Engineer: The target is UPF0102 protein Dtur_1530 from Dictyoglomus turgidum.

Target sequence: MNNKEIGKLGEDFTVEFLSSRGFIVLERNYKVSFGEIDIIARKGDILIFVEVKTRRNLDFGMPVESVSFEKQNRIKKIAEIYVKNKQLRFKEIRFDIMSIILSPKGEVLNWEYLPNAF

Starting minibinder: MKEAERIREAVEAAIGALEGILEVSEDDQLRRERRFLIGFFRIVQGHFEEGKDEVAVRIFQRNRRYYEEALERIAASL

Predicted complex (target, then binder):
Amino acid sequence: MNNKEIGKLGEDFTVEFLSSRGFIVLERNYKVSFGEIDIIARKGDILIFVEVKTRRNLDFGMPVESVSFEKQNRIKKIAEIYVKNKQLRFKEIRFDIMSIILSPKGEVLNWEYLPNAF
Amino acid sequence: MKEAERIREAVEAAIGALEGILEVSEDDQLRRERRFLIGFFRIVQGHFEEGKDEVAVRIFQRNRRYYEEALERIAASL
């Protein structure tokens, strides 16, 4: 599987996970000139911005990868633009991480969801 | 070893209980949550079946908040 196919599988899995938790996905791959946010979703007054990290991994012992300080700041900036553009109101905003490990065949071998990751 | 066996048994019991629920039929979200939760426990079970006890235990322990909350919501719906 190429990187594009891996990324789509990871996003699809994450959408199903968020749906199972009662979130409605608002955007996938929301892009601005200097970056993008993988998933934007909402449940009532909770608005979340989710970074999806998908790997084809042979080592299950590795810890869940962090998002660099630079990328965290970029995501927060994009989120601000999104909120302004959509004139959204909310009581809680979150920046979450979904980490997924896939087999060579695209089966999910592990996942971990980190709410309020940054 | 004792921890891995306890977790293996707990996962088996959880799958059995979730599959035994006859109907969560009126709430599409709860139906999806039950399905996703069974899928999660089957991932853990699959690692045990492959002899990857440390991986199974790690996945189970690191996702405790997720499956405890999901189990509570499903139980409250019964």

Analyst: All structures and binding outcomes here are computed predictions, not laboratory measurements.

Engineer: What does R32N, in the binder's second helix, do?

Analyst: Predicted affinity decreases sharply. The arginine only grazes target S19 and S20, yet with the shorter, neutral asparagine the binder cannot be placed reliably. Such light contacts do not explain so large a loss. The starting design remains the incumbent.

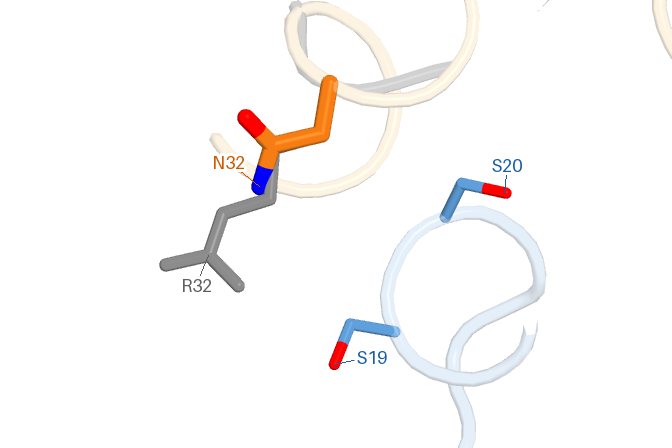
R32N overlaid on the starting pose near target S19 and S20, with the old side chain gray, the new one orange and target residues blue. Here and below, any dashes link polar atoms that lie close in one sampled model; only those that persist from model to model count as bonds in the text.

Engineer: What about F36H/R58N?

Analyst: The predicted effect is negative, and the pair is dropped. Binder F36 lies against target F13, E16, F17, S20 and W111, while R58, on the binder's third helix, just brushes target F60 and G61. The variant has no dependable pose. A polar histidine may suit that aromatic patch poorly, but the two substitutions are not separated.

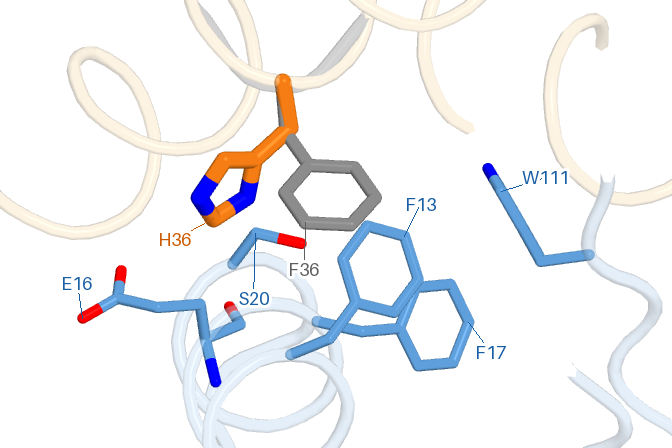
F36H overlaid on the starting pose, with target F13, E16, F17, S20 and W111.

Engineer: And E69D/R73E, in the third helix?

Analyst: Predicted affinity increases, making this the incumbent. Before, binder E69 forms a salt bridge with target R21, while binder R73 puts a like charge nearby. Afterward, D69 hardly reaches R21, but E73 and the binder's unchanged E33 both pair with it. Better charge matching is a plausible reason, though neither substitution earns the credit alone.

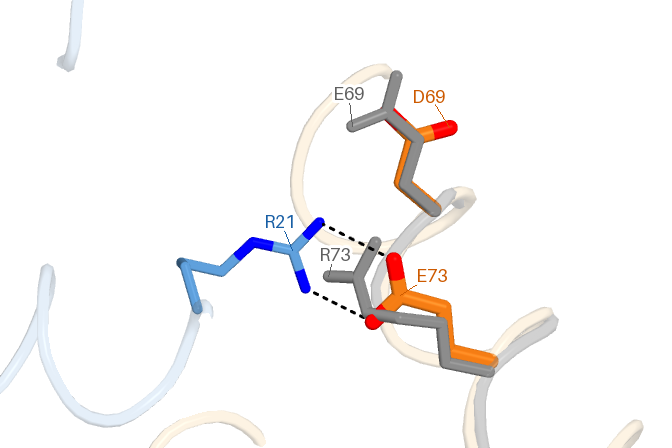
E69D/R73E beside target R21.

Engineer: How does Q29V fare on that background?

Analyst: Predicted affinity is much lower, so Q29 stays. This second-helix glutamine hydrogen-bonds to the backbone of target S20. A valine side chain cannot do that, which may be why the binder's placement becomes uncertain.

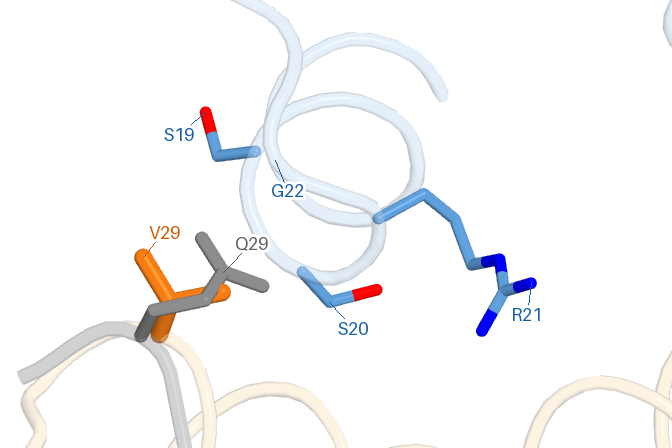
Q29V with target S19, S20, R21 and G22.

Engineer: What happens with F36M?

Analyst: The predicted effect is strongly negative, and the incumbent stands. The ring's packing against target F13, E16, F17, S20 and W111 gives way to an unresolved pose. Methionine is hydrophobic but flexible, suggesting that this patch needs more than a greasy side chain.

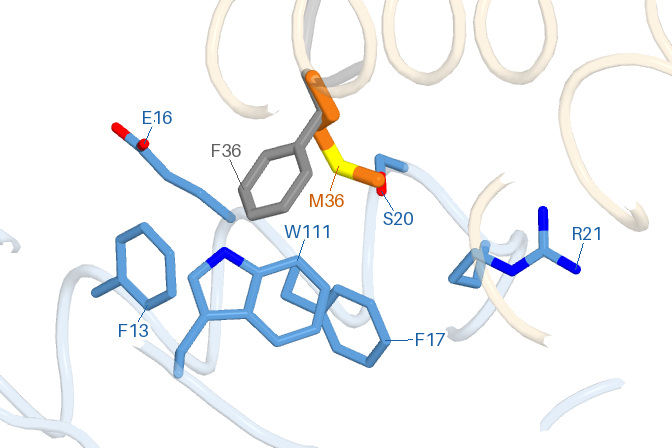
F36M overlaid on the incumbent's pose, with target F13, E16, F17, S20, R21 and W111.

Engineer: And F40A, one turn along the helix?

Analyst: Predicted affinity is higher, and A40 is carried forward. The phenylalanine rests on target W111, which alanine only skims. Binder I43 now packs against target F13 and W111, and binder N63 gains a hydrogen bond to the backbone of target Y113. Removing bulk may let the helices settle differently, despite three lost binder interactions: Q29's hydrogen bond, E33's salt bridge and F36's contact with target W111.

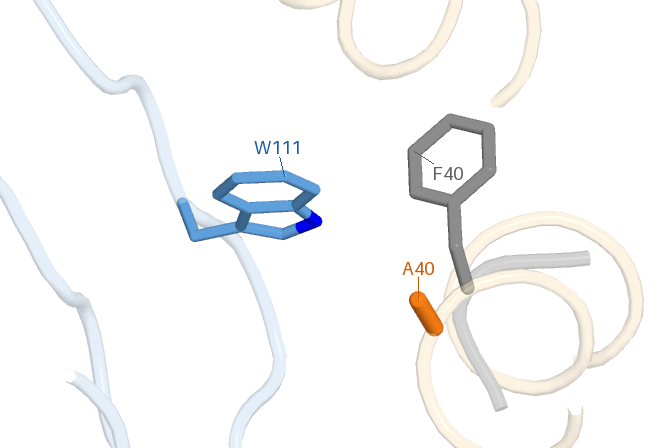
F40A beside target W111.

Engineer: The next step is G46K. What follows?

Analyst: Predicted affinity increases, and K46 joins the incumbent. Glycine at this second-helix position has no stable target contact, whereas lysine reaches target E107. The resulting salt bridge probably helps, and lysine also favors a helix more than glycine does.

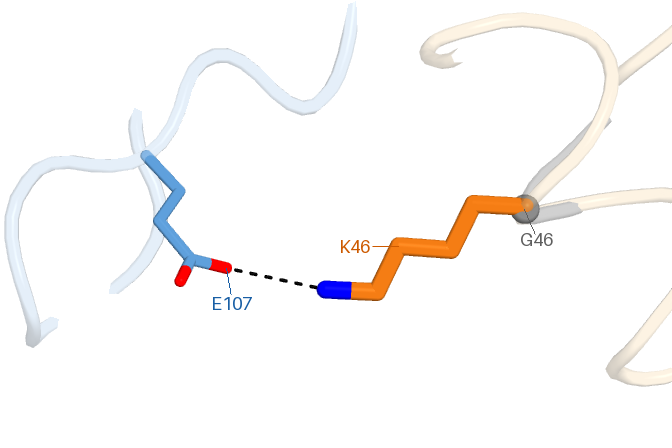
G46K with target E107.

Engineer: What about G39R, in the same helix?

Analyst: Predicted affinity is essentially unchanged, so G39 stays. Where glycine has no lasting contact, arginine lies against target F13 and pairs with target E16. However, binder R32 loses its own salt bridge to E16, so the gain and loss may cancel.

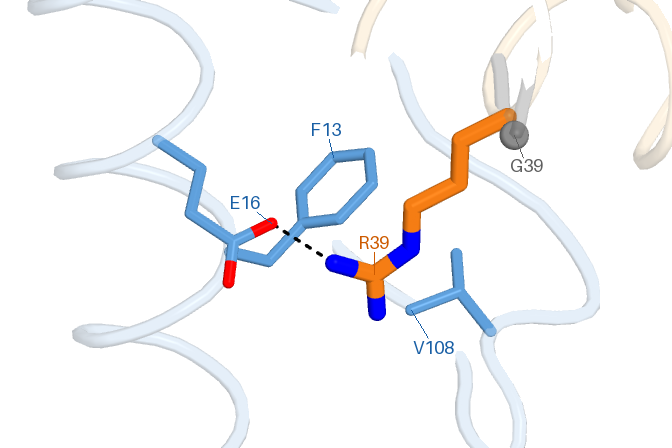
G39R with target F13, E16 and V108.

Engineer: How does V55S/R62Y, in the third helix, compare?

Analyst: Predicted affinity decreases steeply, and neither is kept. Serine gives up valine's hydrophobic contact with target F60. Tyrosine still touches target E112 but lacks arginine's salt bridge to it. This step cannot apportion the loss between them.

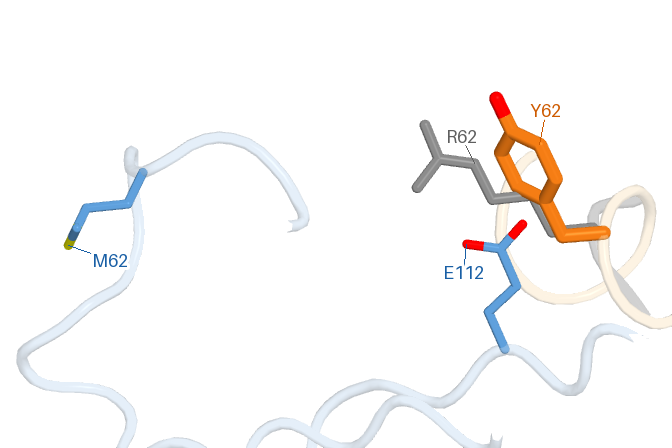
R62Y with target M62 and E112.

Engineer: And V55G alone?

Analyst: The predicted effect is about neutral, leaving the incumbent in place. Contact with target F60 disappears, as does binder R62's salt bridge to target E112. Neither interaction appears essential.

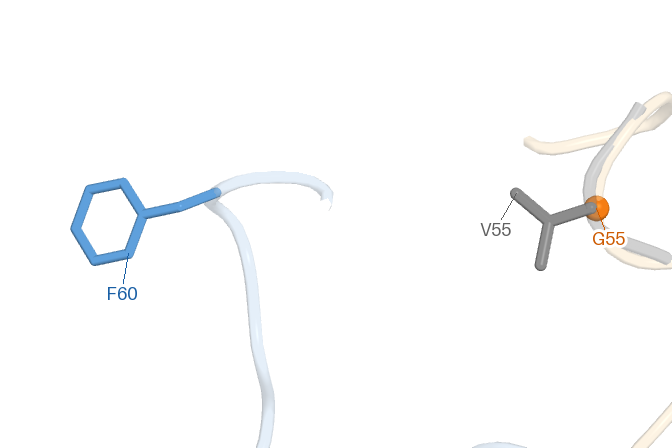
V55G beside target F60.

Engineer: What does F36L give?

Analyst: Far lower predicted affinity, so F36 is retained. In this incumbent, its ring sits against target F13, E16, F17 and S20; with leucine, no trustworthy pose emerges. Taken with methionine, this suggests that the patch prefers a broad, flat aromatic ring to an aliphatic chain.

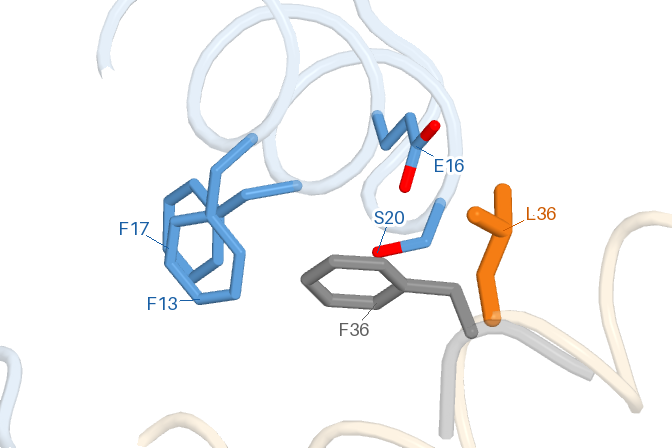
F36L with target F13, E16, F17 and S20.

Engineer: What about I59T, in the third helix?

Analyst: The predicted effect is negative, and I59 stays. Threonine exchanges packing against target N110 for a hydrogen bond to it. Binder R62 also gains a hydrogen bond to the backbone of target G61, while binder I43 leaves target W111. The new bonds may not repay the lost packing and the cost of removing water from polar groups.

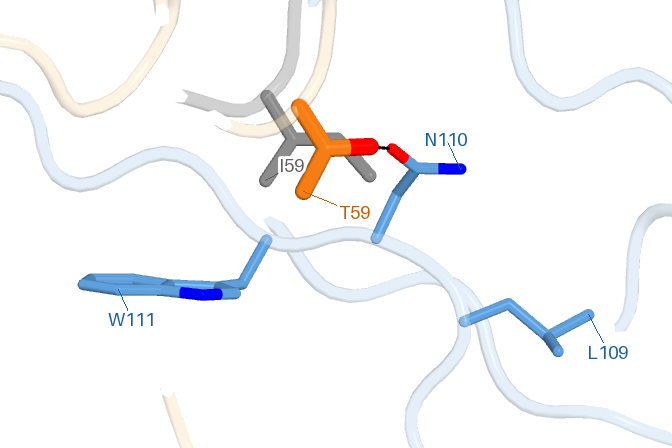
I59T with target L109, N110 and W111.

Engineer: And E33T/I43Y, in the second helix?

Analyst: Predicted affinity decreases greatly, so both are set aside. Binder E33 rests on target S20, and binder I43 on target F13, V108 and W111; the variant cannot be positioned with confidence. Tyrosine might crowd that hydrophobic site, but E33T could also contribute.

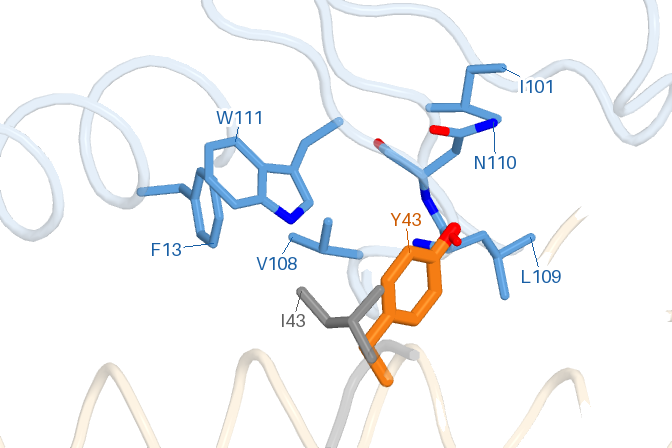
I43Y overlaid on the incumbent's pose, with target F13, I101, V108, L109, N110 and W111.

Engineer: How does E73V do?

Analyst: Predicted affinity holds about level, and E73 remains. In this incumbent the glutamate only brushes target R21, so there seems little to lose when valine makes no consistent contact.

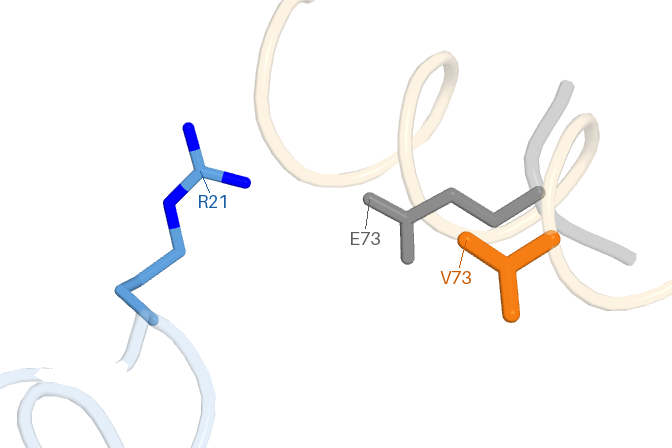
E73V with target R21.

Engineer: What happens with I59N?

Analyst: Predicted affinity is lower, and the incumbent stands. Asparagine keeps contact with target N110 and adds a hydrogen bond, but binder I43 loses target F13 and W111. As with threonine, a polar side chain seems a poor substitute for isoleucine here, even when it finds a partner.

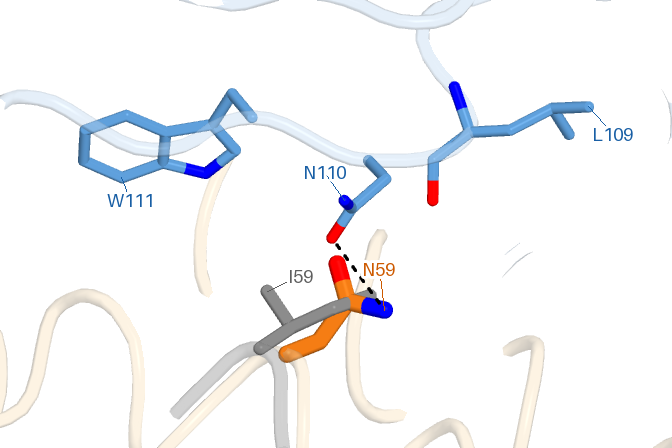
I59N with target L109, N110 and W111.

Engineer: And R62Y by itself?

Analyst: Predicted affinity decreases, though less than with V55S/R62Y, and R62 is kept. Packing against target E112 persists without the salt bridge. Since V55G loses that bridge at no evident cost, tyrosine's shape or rigidity may matter alongside the missing charge.

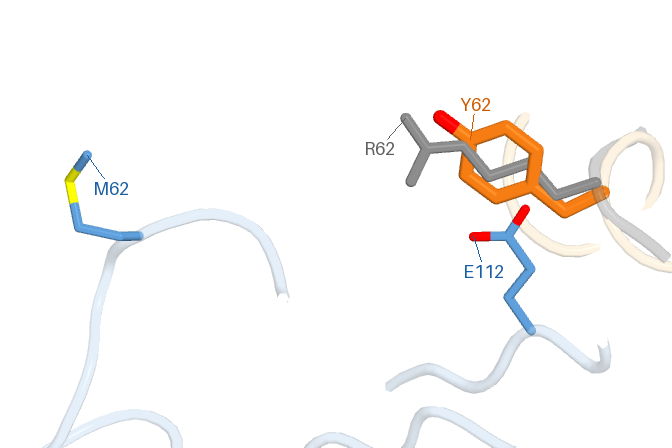
R62Y beside target M62 and E112.

Engineer: What does E73D change?

Analyst: The predicted effect is negligible, so it is not adopted. The shorter aspartate loses glutamate's marginal contact with target R21. Like valine, it suggests that this position is tolerant in the current design.

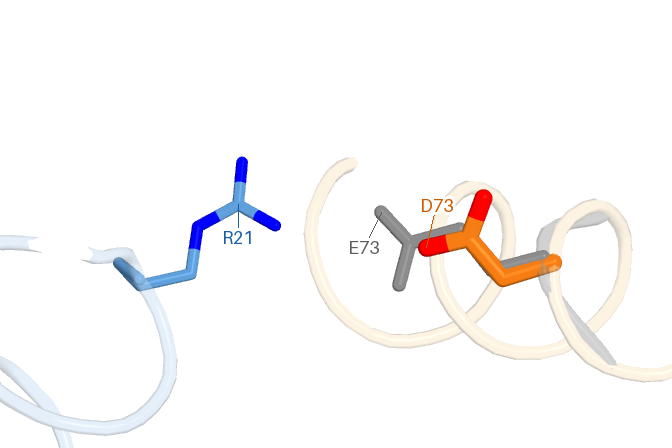
E73D with target R21.

Engineer: What about R34I, in the second helix?

Analyst: The predicted effect is positive, and this becomes the incumbent. Neither side chain has a steady contact with the target. Elsewhere, binder Q29 gains hydrogen bonds to the backbone of target S19 and S20, and binder R32 trades its salt bridge with target E16 for packing against S19. Binder I43 loses target F13 and W111. The benefit may come indirectly from how the helix sits, but the contacts do not settle it.

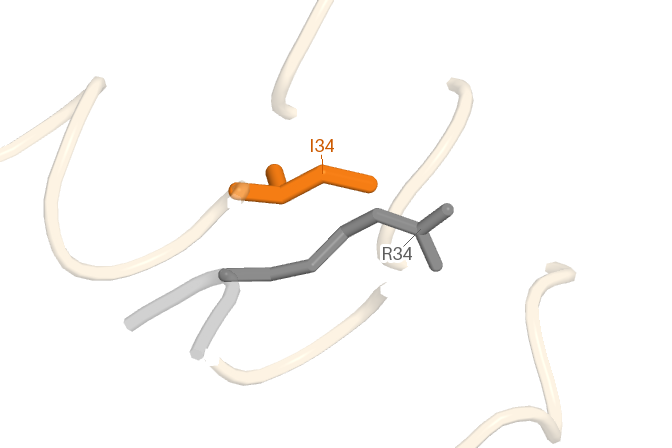
R34I, with no target residue near enough to be drawn.

Engineer: Which design is best overall?

Analyst: The one carrying R34I/F40A/G46K/E69D/R73E. Its predicted affinity is much higher than the starting design's, and its interface is modelled with confidence.

Final sequence: MKEAERIREAVEAAIGALEGILEVSEDDQLRREIRFLIGAFRIVQKHFEEGKDEVAVRIFQRNRRYYEDALEEIAASL

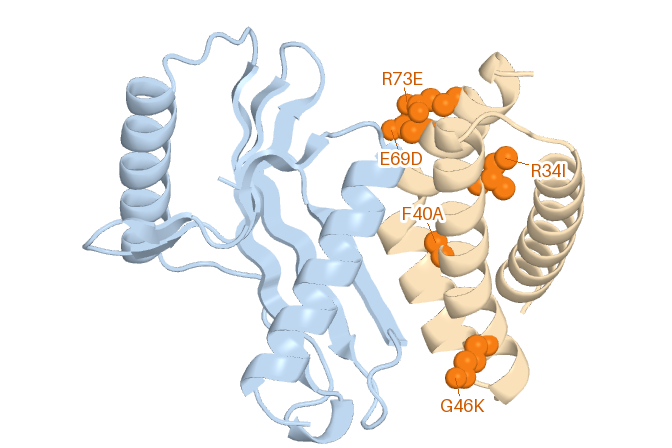
The whole final complex, with the target pale blue, the binder pale orange and side chains that differ from the start as orange spheres.

Engineer: So what does this target want from a binder?

Analyst: The predictions favor phenylalanine at binder position 36, against target F13, F17 and W111, with a small alanine at 40. Binder I43 covers target V108, and binder Y66 covers target F17, R21 and W111, though neither is varied alone. Nonpolar isoleucine is preferred at binder position 59, over target N110.

Around that core, they favor binder Q29 and R32 beside target S19 and S20, binder K46 opposite target E107, and binder R62 against target E112. Near target R21, the binder's D69/E73 pair is preferred to E69/R73, although position 73 also accepts valine or aspartate. Binder H47 and N63 hydrogen-bond to the backbone of target L109 and W111 respectively, but their importance is untested. Away from the contacts, isoleucine is favored over arginine at binder position 34.

On the binder, the predictions argue against aliphatic replacements at 36, a bulky ring at 40, small polar residues at 59, tyrosine at 62, valine at 29 and asparagine at 32.